Mutation steps on a minibinder against EspC

The target is the excreted virulence factor EspC (Type VII ESX diderm) from Cellulomonas sp. SLBN-39, possibly a single domain of it.

Target sequence: MVSTPSTHPPDSSEAFERLLEDRGRALDAAGDTDGAGGLSSVRGLIWYAKGHEGVISATRAYTFASHRAEAYEQEADLYAHAGDVAREQVARRAAAAIRDVMAEGLGG

Starting binder: MKKLEDKIPVLMILIEEKKPGEKIEELEEKAKEIVNELKDELPPSIEVEIISGERGVLVVPKKLTQDDKIKLLMKKDELKEKLKVDHLFFHQE

A model of the two together, with the target as the first chain:
């Protein structure tokens, strides 16, 4: 079944998954592969969880997105400690992309 | 959700279908090639799992030390280029 943002059950992850995919494609098309990679990592984690649990809730999917954004910020902190500003900013852009899509999905 | 968080791998490489008609078996073969190349970058004792899904395959190195994670993070771009993958990400437990 293909979910749309306006007609899907609010309890499932499917609307968020579609938003992540659509925004990831837009970021790739704009040349922001760092942001797109961030969104893809969330989709990968959701997909991994669905493979083990079946359908997962929207709340759980947003929790995964939050955890992925935090993981990118931790990566960025490691790069900053190492003095690698370029890679630090890549990770921070990935985290920012995730949080932007989360805010959009929550009606933010 | 602590239970799944305790099970989330610290490094995952996601191989997704990129073209219509690409079969899971083709993605699995790519995953095996990636595992071989990845083992050149990892300590020999690190196990690497291949986990097949419906539309993608995950390559998951197991039991990385903190030092291993840091080393791989510092060369993340080189790894992505060497392995020819778009989706390589680290997770903090």
């Amino acid at each position: 079944m293909v979910s749309t943002p306006s007609t899907h059950p609010p309890d499932s992850s499917e609307a968020f998954e579609r938003l992540l995919e659509d925004r990831g494609r837009a970021l790739d098309a704009a040349g922001d592969t760092d942001g797109a990679g961030g969104l893809s990592s969330v989709r990968g984690l959701i997909w991994y969880a669905k493979g083990h649990e079946g359908v997962i809730s929207a709340t759980r999917a947003y929790t995964f997105a939050s955890h992925r954004a935090e993981a990118y910020e931790q990566e960025a902190d490691l790069y900053a400690h190492a003095g690698d500003v370029a890679r630090e900013q890549v990770a921070r852009r990935a985290a920012a992309a995730i949080r932007d899509v989360m805010a959009e999905g929550l009606g933010g | 959700m602590k239970k799944l968080e305790d099970k989330i791998p610290v490094l995952m490489i996601l191989i997704e279908e990129k073209k219509p008609g690409e079969k899971i078996e083709e993605l699995e073969e790519k995953a095996k090639e990636i595992v071989n190349e990845l083992k050149d970058e990892l300590p020999p004792s690190i196990e690497v799992e291949i986990i097949s899904g419906e539309r993608g395959v995950l390559v998951v190195p197991k039991k990385l030390t903190q030092d291993d994670k840091i080393k791989l993070l510092m060369k993340k771009d080189e790894l992505k280029e060497k392995l020819k993958v778009d989706h390589l990400f680290f997770h903090q437990e």

All structures and effects on binding described here are computed predictions, and however plausible, none has been measured.

Step 1. M1Y and L73W, made in the starting binder, leave the modelled interface about as good as before. L73, in the binder's second helix, lies against target E75 and Y79 and makes a backbone hydrogen bond to Y79; tryptophan keeps only the E75 contact. Y1 loses methionine's faint touch on target R60 and T63. Gains elsewhere, including a hydrogen bond from binder E49 to target H52, may offset these losses. The starting design remains the current lead.

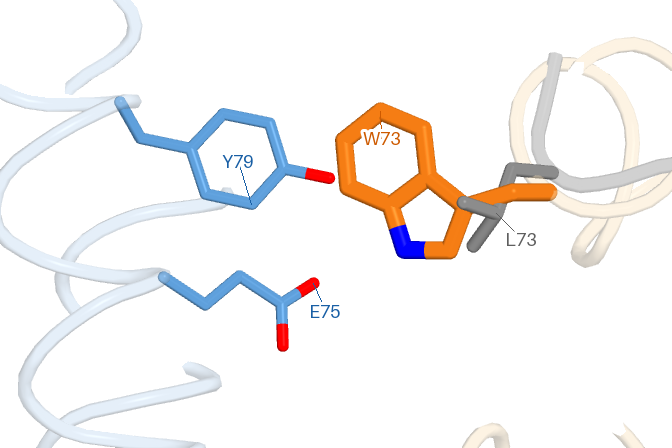
L73W near target E75 and Y79, with the old binder laid onto the new pose, the old side chain gray, the new one orange and target residues blue. Each close-up shows one of several predicted models, with close polar atoms joined by dashes; the discussion ignores those that don't recur across predictions.

Step 2. With E37S, I51M and L58Q, the modelled interface improves greatly. On the third strand, Q58 keeps leucine's packing against target W47 and Y48 and adds a hydrogen bond to the backbone of target G44, which a leucine side chain cannot make. On the second strand, the longer, flexible M51 reaches beyond target Y48 to G51 and H52. The binder shifts, bringing its L11 onto target Y48, while its position 37 stays out of contact. Q58 and M51 are plausible contributors, though neither is tested alone. All three mutations carry forward.

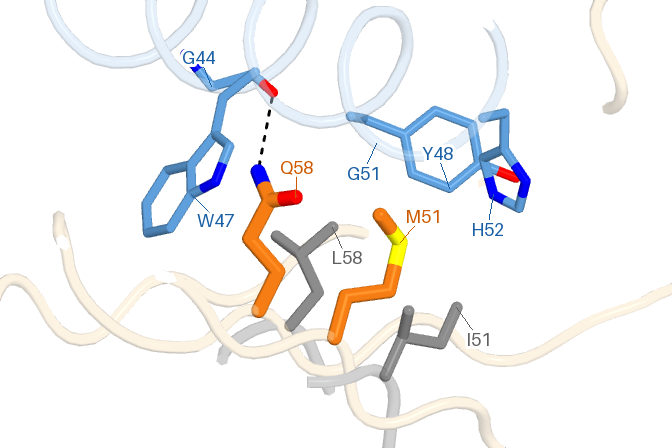
L58Q and I51M with target G44, W47, Y48, G51 and H52.

Step 3. The pair E49W and V57M is computed to be strongly unfavorable. Binder E49, on the second strand, only grazes target Y48 and H52, whereas tryptophan rests against H52. Position 57 brushes target W47 with either side chain. The binder moves, separating its L11 from target Y48 and breaking salt bridges to target R43 and E17, so the added bulk may cost more than it contributes. The current lead stays.

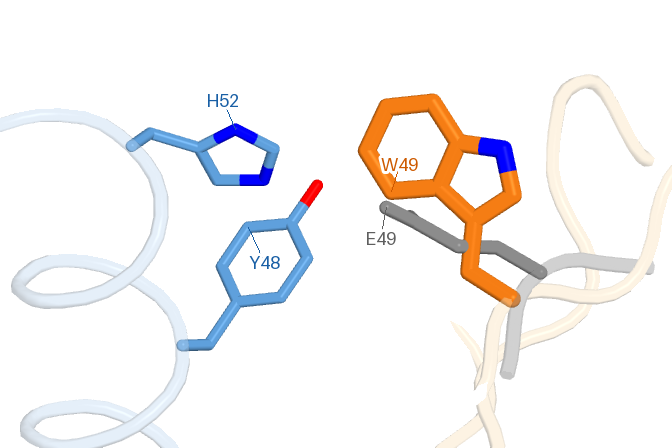
E49W beside target Y48 and H52.

Step 4. E5D, F89E and H91R go in together, and the modelled interface deteriorates sharply. In the current lead, fourth-strand F89 nestles among target S41, G44, L45 and R68, its neighbor H91 meets target L45 and H67, and binder E5 has no lasting contact. The mutant cannot be placed reliably, so its contacts are unknown. Putting a charge where an aromatic ring is packed is a likely cause, but the mutations are not separated. None is kept.

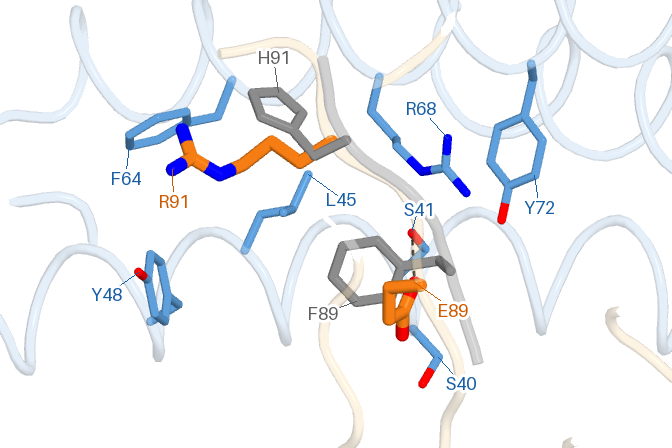
F89E and H91R with target S40, S41, L45, Y48, F64, R68 and Y72.

Step 5. Combining E17F with R55K is computed to be unfavorable. Binder E17, on the first strand, forms a salt bridge with target R43, while phenylalanine finds no stable partner. Loop residue K55 still leans on target W47 but lacks arginine's salt bridge to the target's own E17, and the binder shifts. Losing these charge pairs may outweigh relief from the like charges of binder R55 and target R43. Both mutations are dropped.

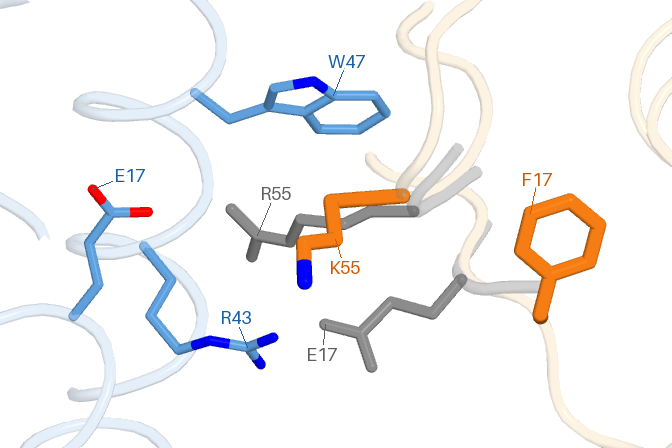
R55K and E17F in the binder, with target E17, R43 and W47.

Step 6. Under L4Y, E49R and F89L, the modelled interface deteriorates severely. No dependable placement emerges from which to read new contacts. Of the replaced binder residues, L4 has no regular partner, E49 is marginal, and only F89 is well packed, around target G44 and L45. Leucine may be a poor substitute for the flat ring, although the charge reversal at binder position 49 could matter as much. The current lead is unchanged.

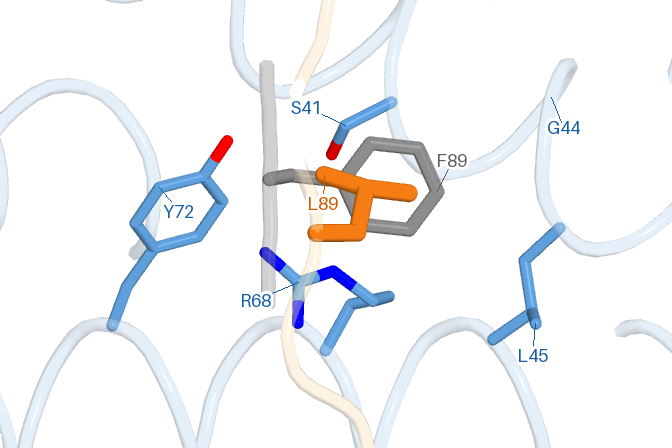
F89L among target S41, G44, L45, R68 and Y72.

Step 7. Q66K and D77E, both in the second helix, are computed to be favorable. Binder position 66 makes no persistent contact before or after. D77 forms a salt bridge with target R87, which the longer E77 only skims, and binder M51 slips off target G51 and H52. These contacts do not explain the gain. The variant becomes the current lead, with both mutations.

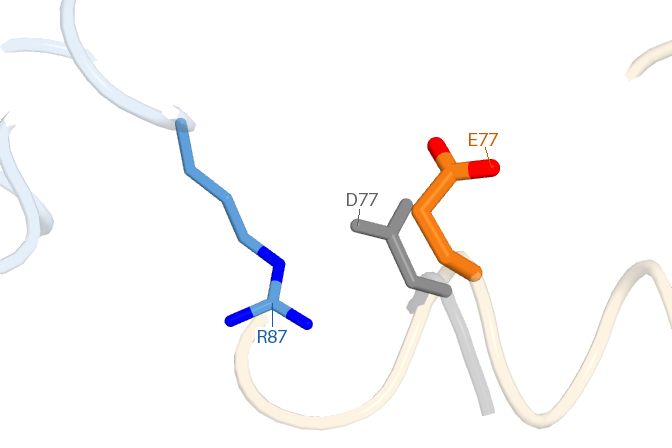
D77E opposite target R87.

Step 8. The set E49K, Q58V and E77D is computed to be highly unfavorable. Binder E49 now hydrogen-bonds to target H52, and lysine loses that link. V58 retains target W47 but gives up glutamine's contact with Y48 and its bond to the G44 backbone. D77 recovers the salt bridge to target R87, and the binder settles differently. The lost hydrogen bonds are a reasonable explanation, and the set is discarded.

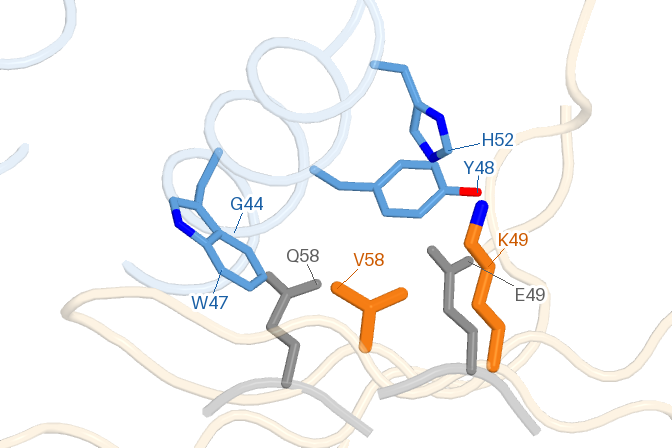
Q58V and E49K with target G44, W47, Y48 and H52.

Step 9. After L11V and K62Y, the modelled interface deteriorates markedly. Both original binder residues engage target Y48, first-strand L11 through packing and loop residue K62 through a hydrogen bond. Neither replacement holds a contact. Valine may be too short to reach the ring, and tyrosine may be unable to follow lysine's flexible path to it. Neither mutation is retained.

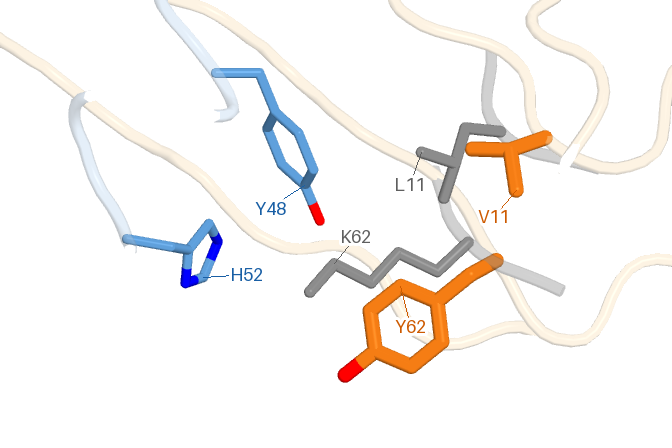
K62Y and L11V near target Y48 and H52.

Step 10. E49Y with K76F is computed to be very unfavorable. The mutations replace the glutamate bonded to target H52 and a second-helix lysine that lightly touches target Y79. The resulting complex is too uncertain to show what either new ring does. Loss of E49 would fit earlier steps, but K76F may share responsibility. The current lead stands.

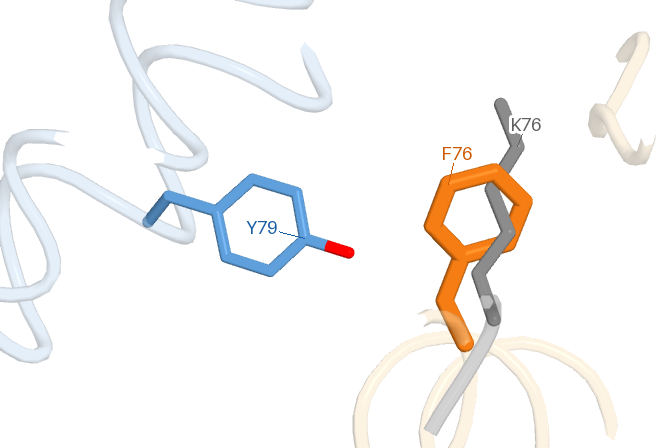
K76F beside target Y79.

Step 11. When K69Y and E77D are made together, the modelled interface improves. The shorter D77 turns a glancing contact with target R87 back into a salt bridge. Y69, in the same helix, just reaches target E75, where lysine has no steady partner. Binder I15 gains target W47 and M51 regains target G51 and H52, though binder H87 loses a hydrogen bond to target S40. The bridge may help, but it does not rescue step 8, and Y69 may also contribute. Both mutations enter the current lead.

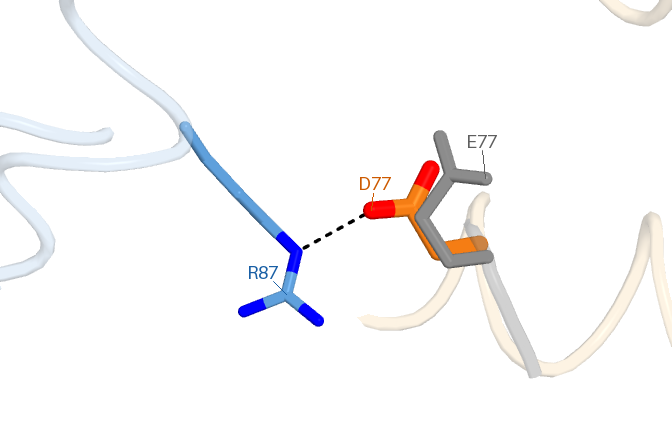
E77D opposite target R87.

Step 12. L11I, I13E and K62I are jointly computed to be strongly unfavorable. In the current lead, first-strand L11 and I13 both press against target Y48, while K62 sits at the fringe of target Y48 and H52. The mutant has no trustworthy position on the target. A carboxylate at binder position 13 probably suits the aromatic surface poorly, although its effect cannot be separated from the others. All three are dropped.

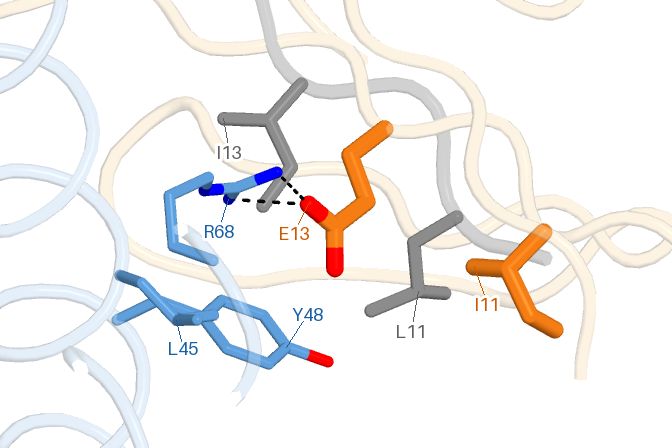
I13E and L11I with target L45, Y48 and R68.

Step 13. With I15T and Y69K, the modelled interface deteriorates substantially. First-strand I15 covers target G44 and W47, but the smaller, more polar threonine reaches only W47. K69 loses tyrosine's light touch on target E75, and binder L73 and M74 lose their packing against target Y79 and L78, respectively. Looser packing on both sheet and helix may account for the result. The current lead keeps I15 and Y69.

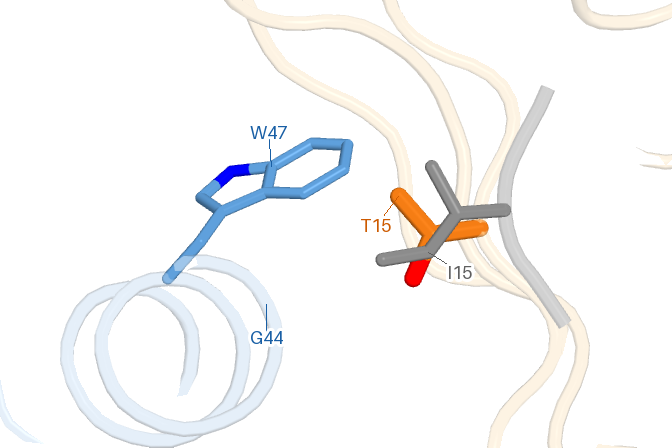
I15T next to target G44 and W47.

Step 14. The glycine mutations V57G and K76G are computed to be highly unfavorable. Binder K76 now forms a salt bridge with target E75, and V57 grazes target W47; both contacts vanish. The binder repositions, pulling L11 and I13 off target Y48 and I15 off target G44. Glycine also tends to destabilize strands and helices, which may explain why the losses spread beyond the mutated sites. Neither carries forward.

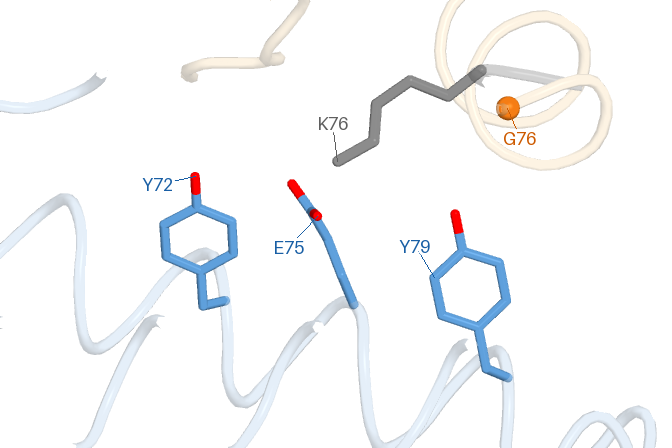
K76G with target Y72, E75 and Y79.

Step 15. I15Y and L73E come next, and the modelled interface deteriorates. Y15 preserves the packing against target G44 and W47 and adds a hydrogen bond to the target S40 backbone. E73 gains a hydrogen bond to target Y79, but loses leucine's packing on that ring and puts a negative charge beside target E75. Binder M74 also leaves target L78. Repulsion and lost packing plausibly outweigh the new bonds, and the current lead stays.

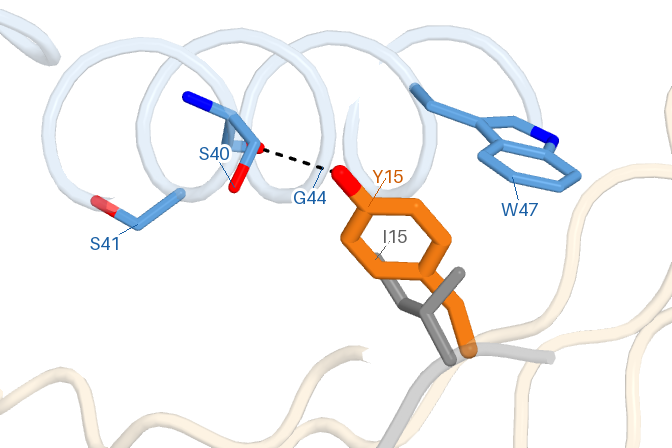
I15Y among target S40, S41, G44 and W47.

Step 16. The combination of L11K, V60I and H91F is computed to be unfavorable. K11 and third-strand I60 both maintain contact with target Y48, while F91 keeps target L45 and adds F64. These contacts offer no clear reason for the decline. One possibility is the cost of partly burying a charged lysine where leucine sat. The mutations are set aside.

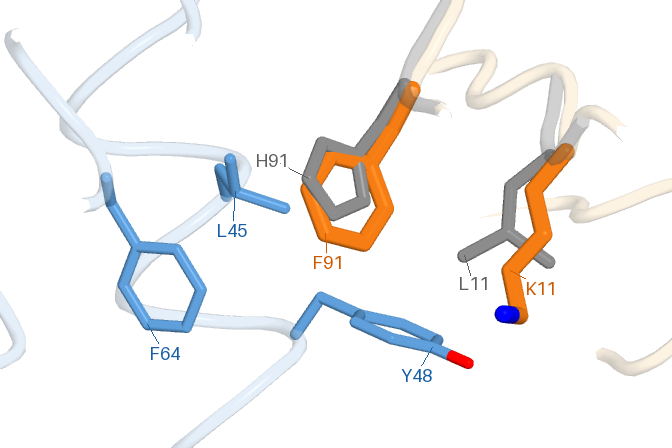
H91F and L11K with target L45, Y48 and F64.

Step 17. On introducing L11W and E49Q, the modelled interface deteriorates greatly. W11 still lies against target Y48, and Q49 preserves the hydrogen bond to target H52, but binder I13 loses its hold on Y48. The large indole may crowd its strand neighbor, or the neutral amide may be a poorer partner for histidine than glutamate is. The current lead does not change.

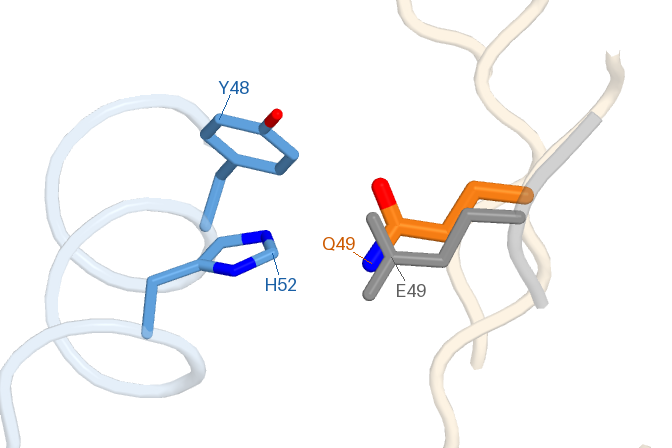
E49Q near target Y48 and H52.

Step 18. K62Y, L73W and H87T together are computed to be very unfavorable. W73 stays against target E75 and Y79, exchanging leucine's backbone hydrogen bond to Y79 for a bond to E75. T87 meets target S40 as histidine does, and Y62 loses lysine's marginal contacts. The binder shifts, taking L11 and I13 off target Y48 and I15 off target G44, which may matter more than the local changes. None is adopted.

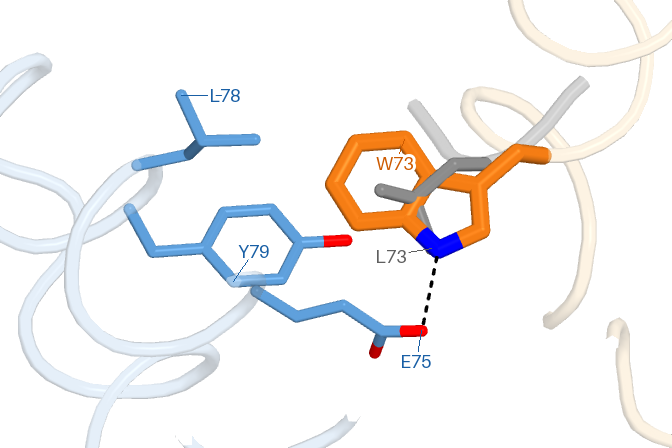
L73W with target E75, L78 and Y79.

Step 19. With L11H and R55G, the modelled interface deteriorates steeply. Packing of binder L11 on target Y48 and of R55 on target W47 dwindles to a light touch in each case. Glycine removes a positive charge near target R43, but any benefit seems smaller than the cost of uncovering both rings. Both mutations are discarded.

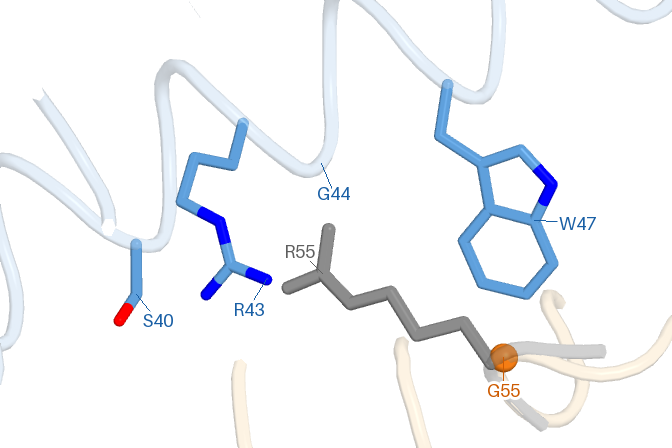
R55G with target S40, R43, G44 and W47.

The best design overall comes from step 11. It carries E37S, I51M, L58Q, Q66K and K69Y, with position 77 returned to aspartate. Its interface is modelled with confidence and is predicted to be far better than that of the starting binder.

Final binder: MKKLEDKIPVLMILIEEKKPGEKIEELEEKAKEIVNSLKDELPPSIEVEIMSGERGVQVVPKKLTKDDYIKLLMKKDELKEKLKVDHLFFHQE

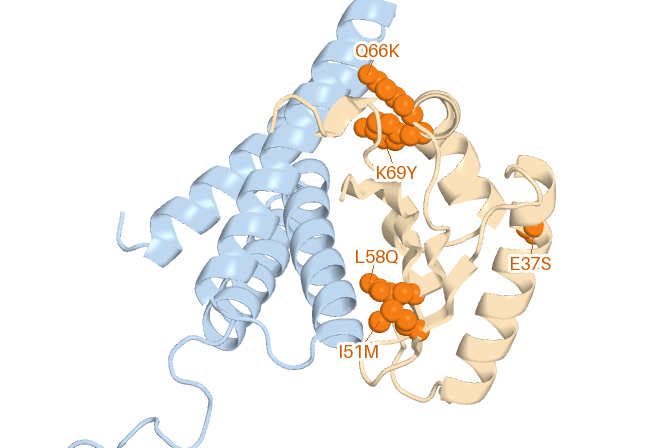
The whole final complex, with the target pale blue, the binder pale orange and side chains that differ from the start as orange spheres.

The predictions favor a binder whose sheet closely covers target G44, W47 and Y48. Aliphatic side chains at binder L11, I13, I15 and V60 supply that cover, helped by flexible M51 and the long side chain of R55. Polar groups fit where they have a partner, as binder Q58 does in the target G44 backbone and binder E49 in target H52. On the fourth strand, the models favor aromatic F89 against target S41, G44, L45 and R68. Alongside it, binder F90 makes a backbone hydrogen bond to target R68, and binder H87 and H91 meet target S40 and L45.

On the binder's second helix, the favored pattern is nonpolar L73 and M74 against the target patch around Y79, positive K76 opposite target E75, and negative D77 opposite target R87. Because every step combines mutations, these preferences for single positions remain inferences. The predictions argue against charges at binder positions 11, 13, 73 and 89, against replacing L11 or E49, and against glycine at 55, 57 or 76. An added ring or hydrogen bond appears to be a poor trade whenever the binder's first strand loses its packing around target G44 and Y48.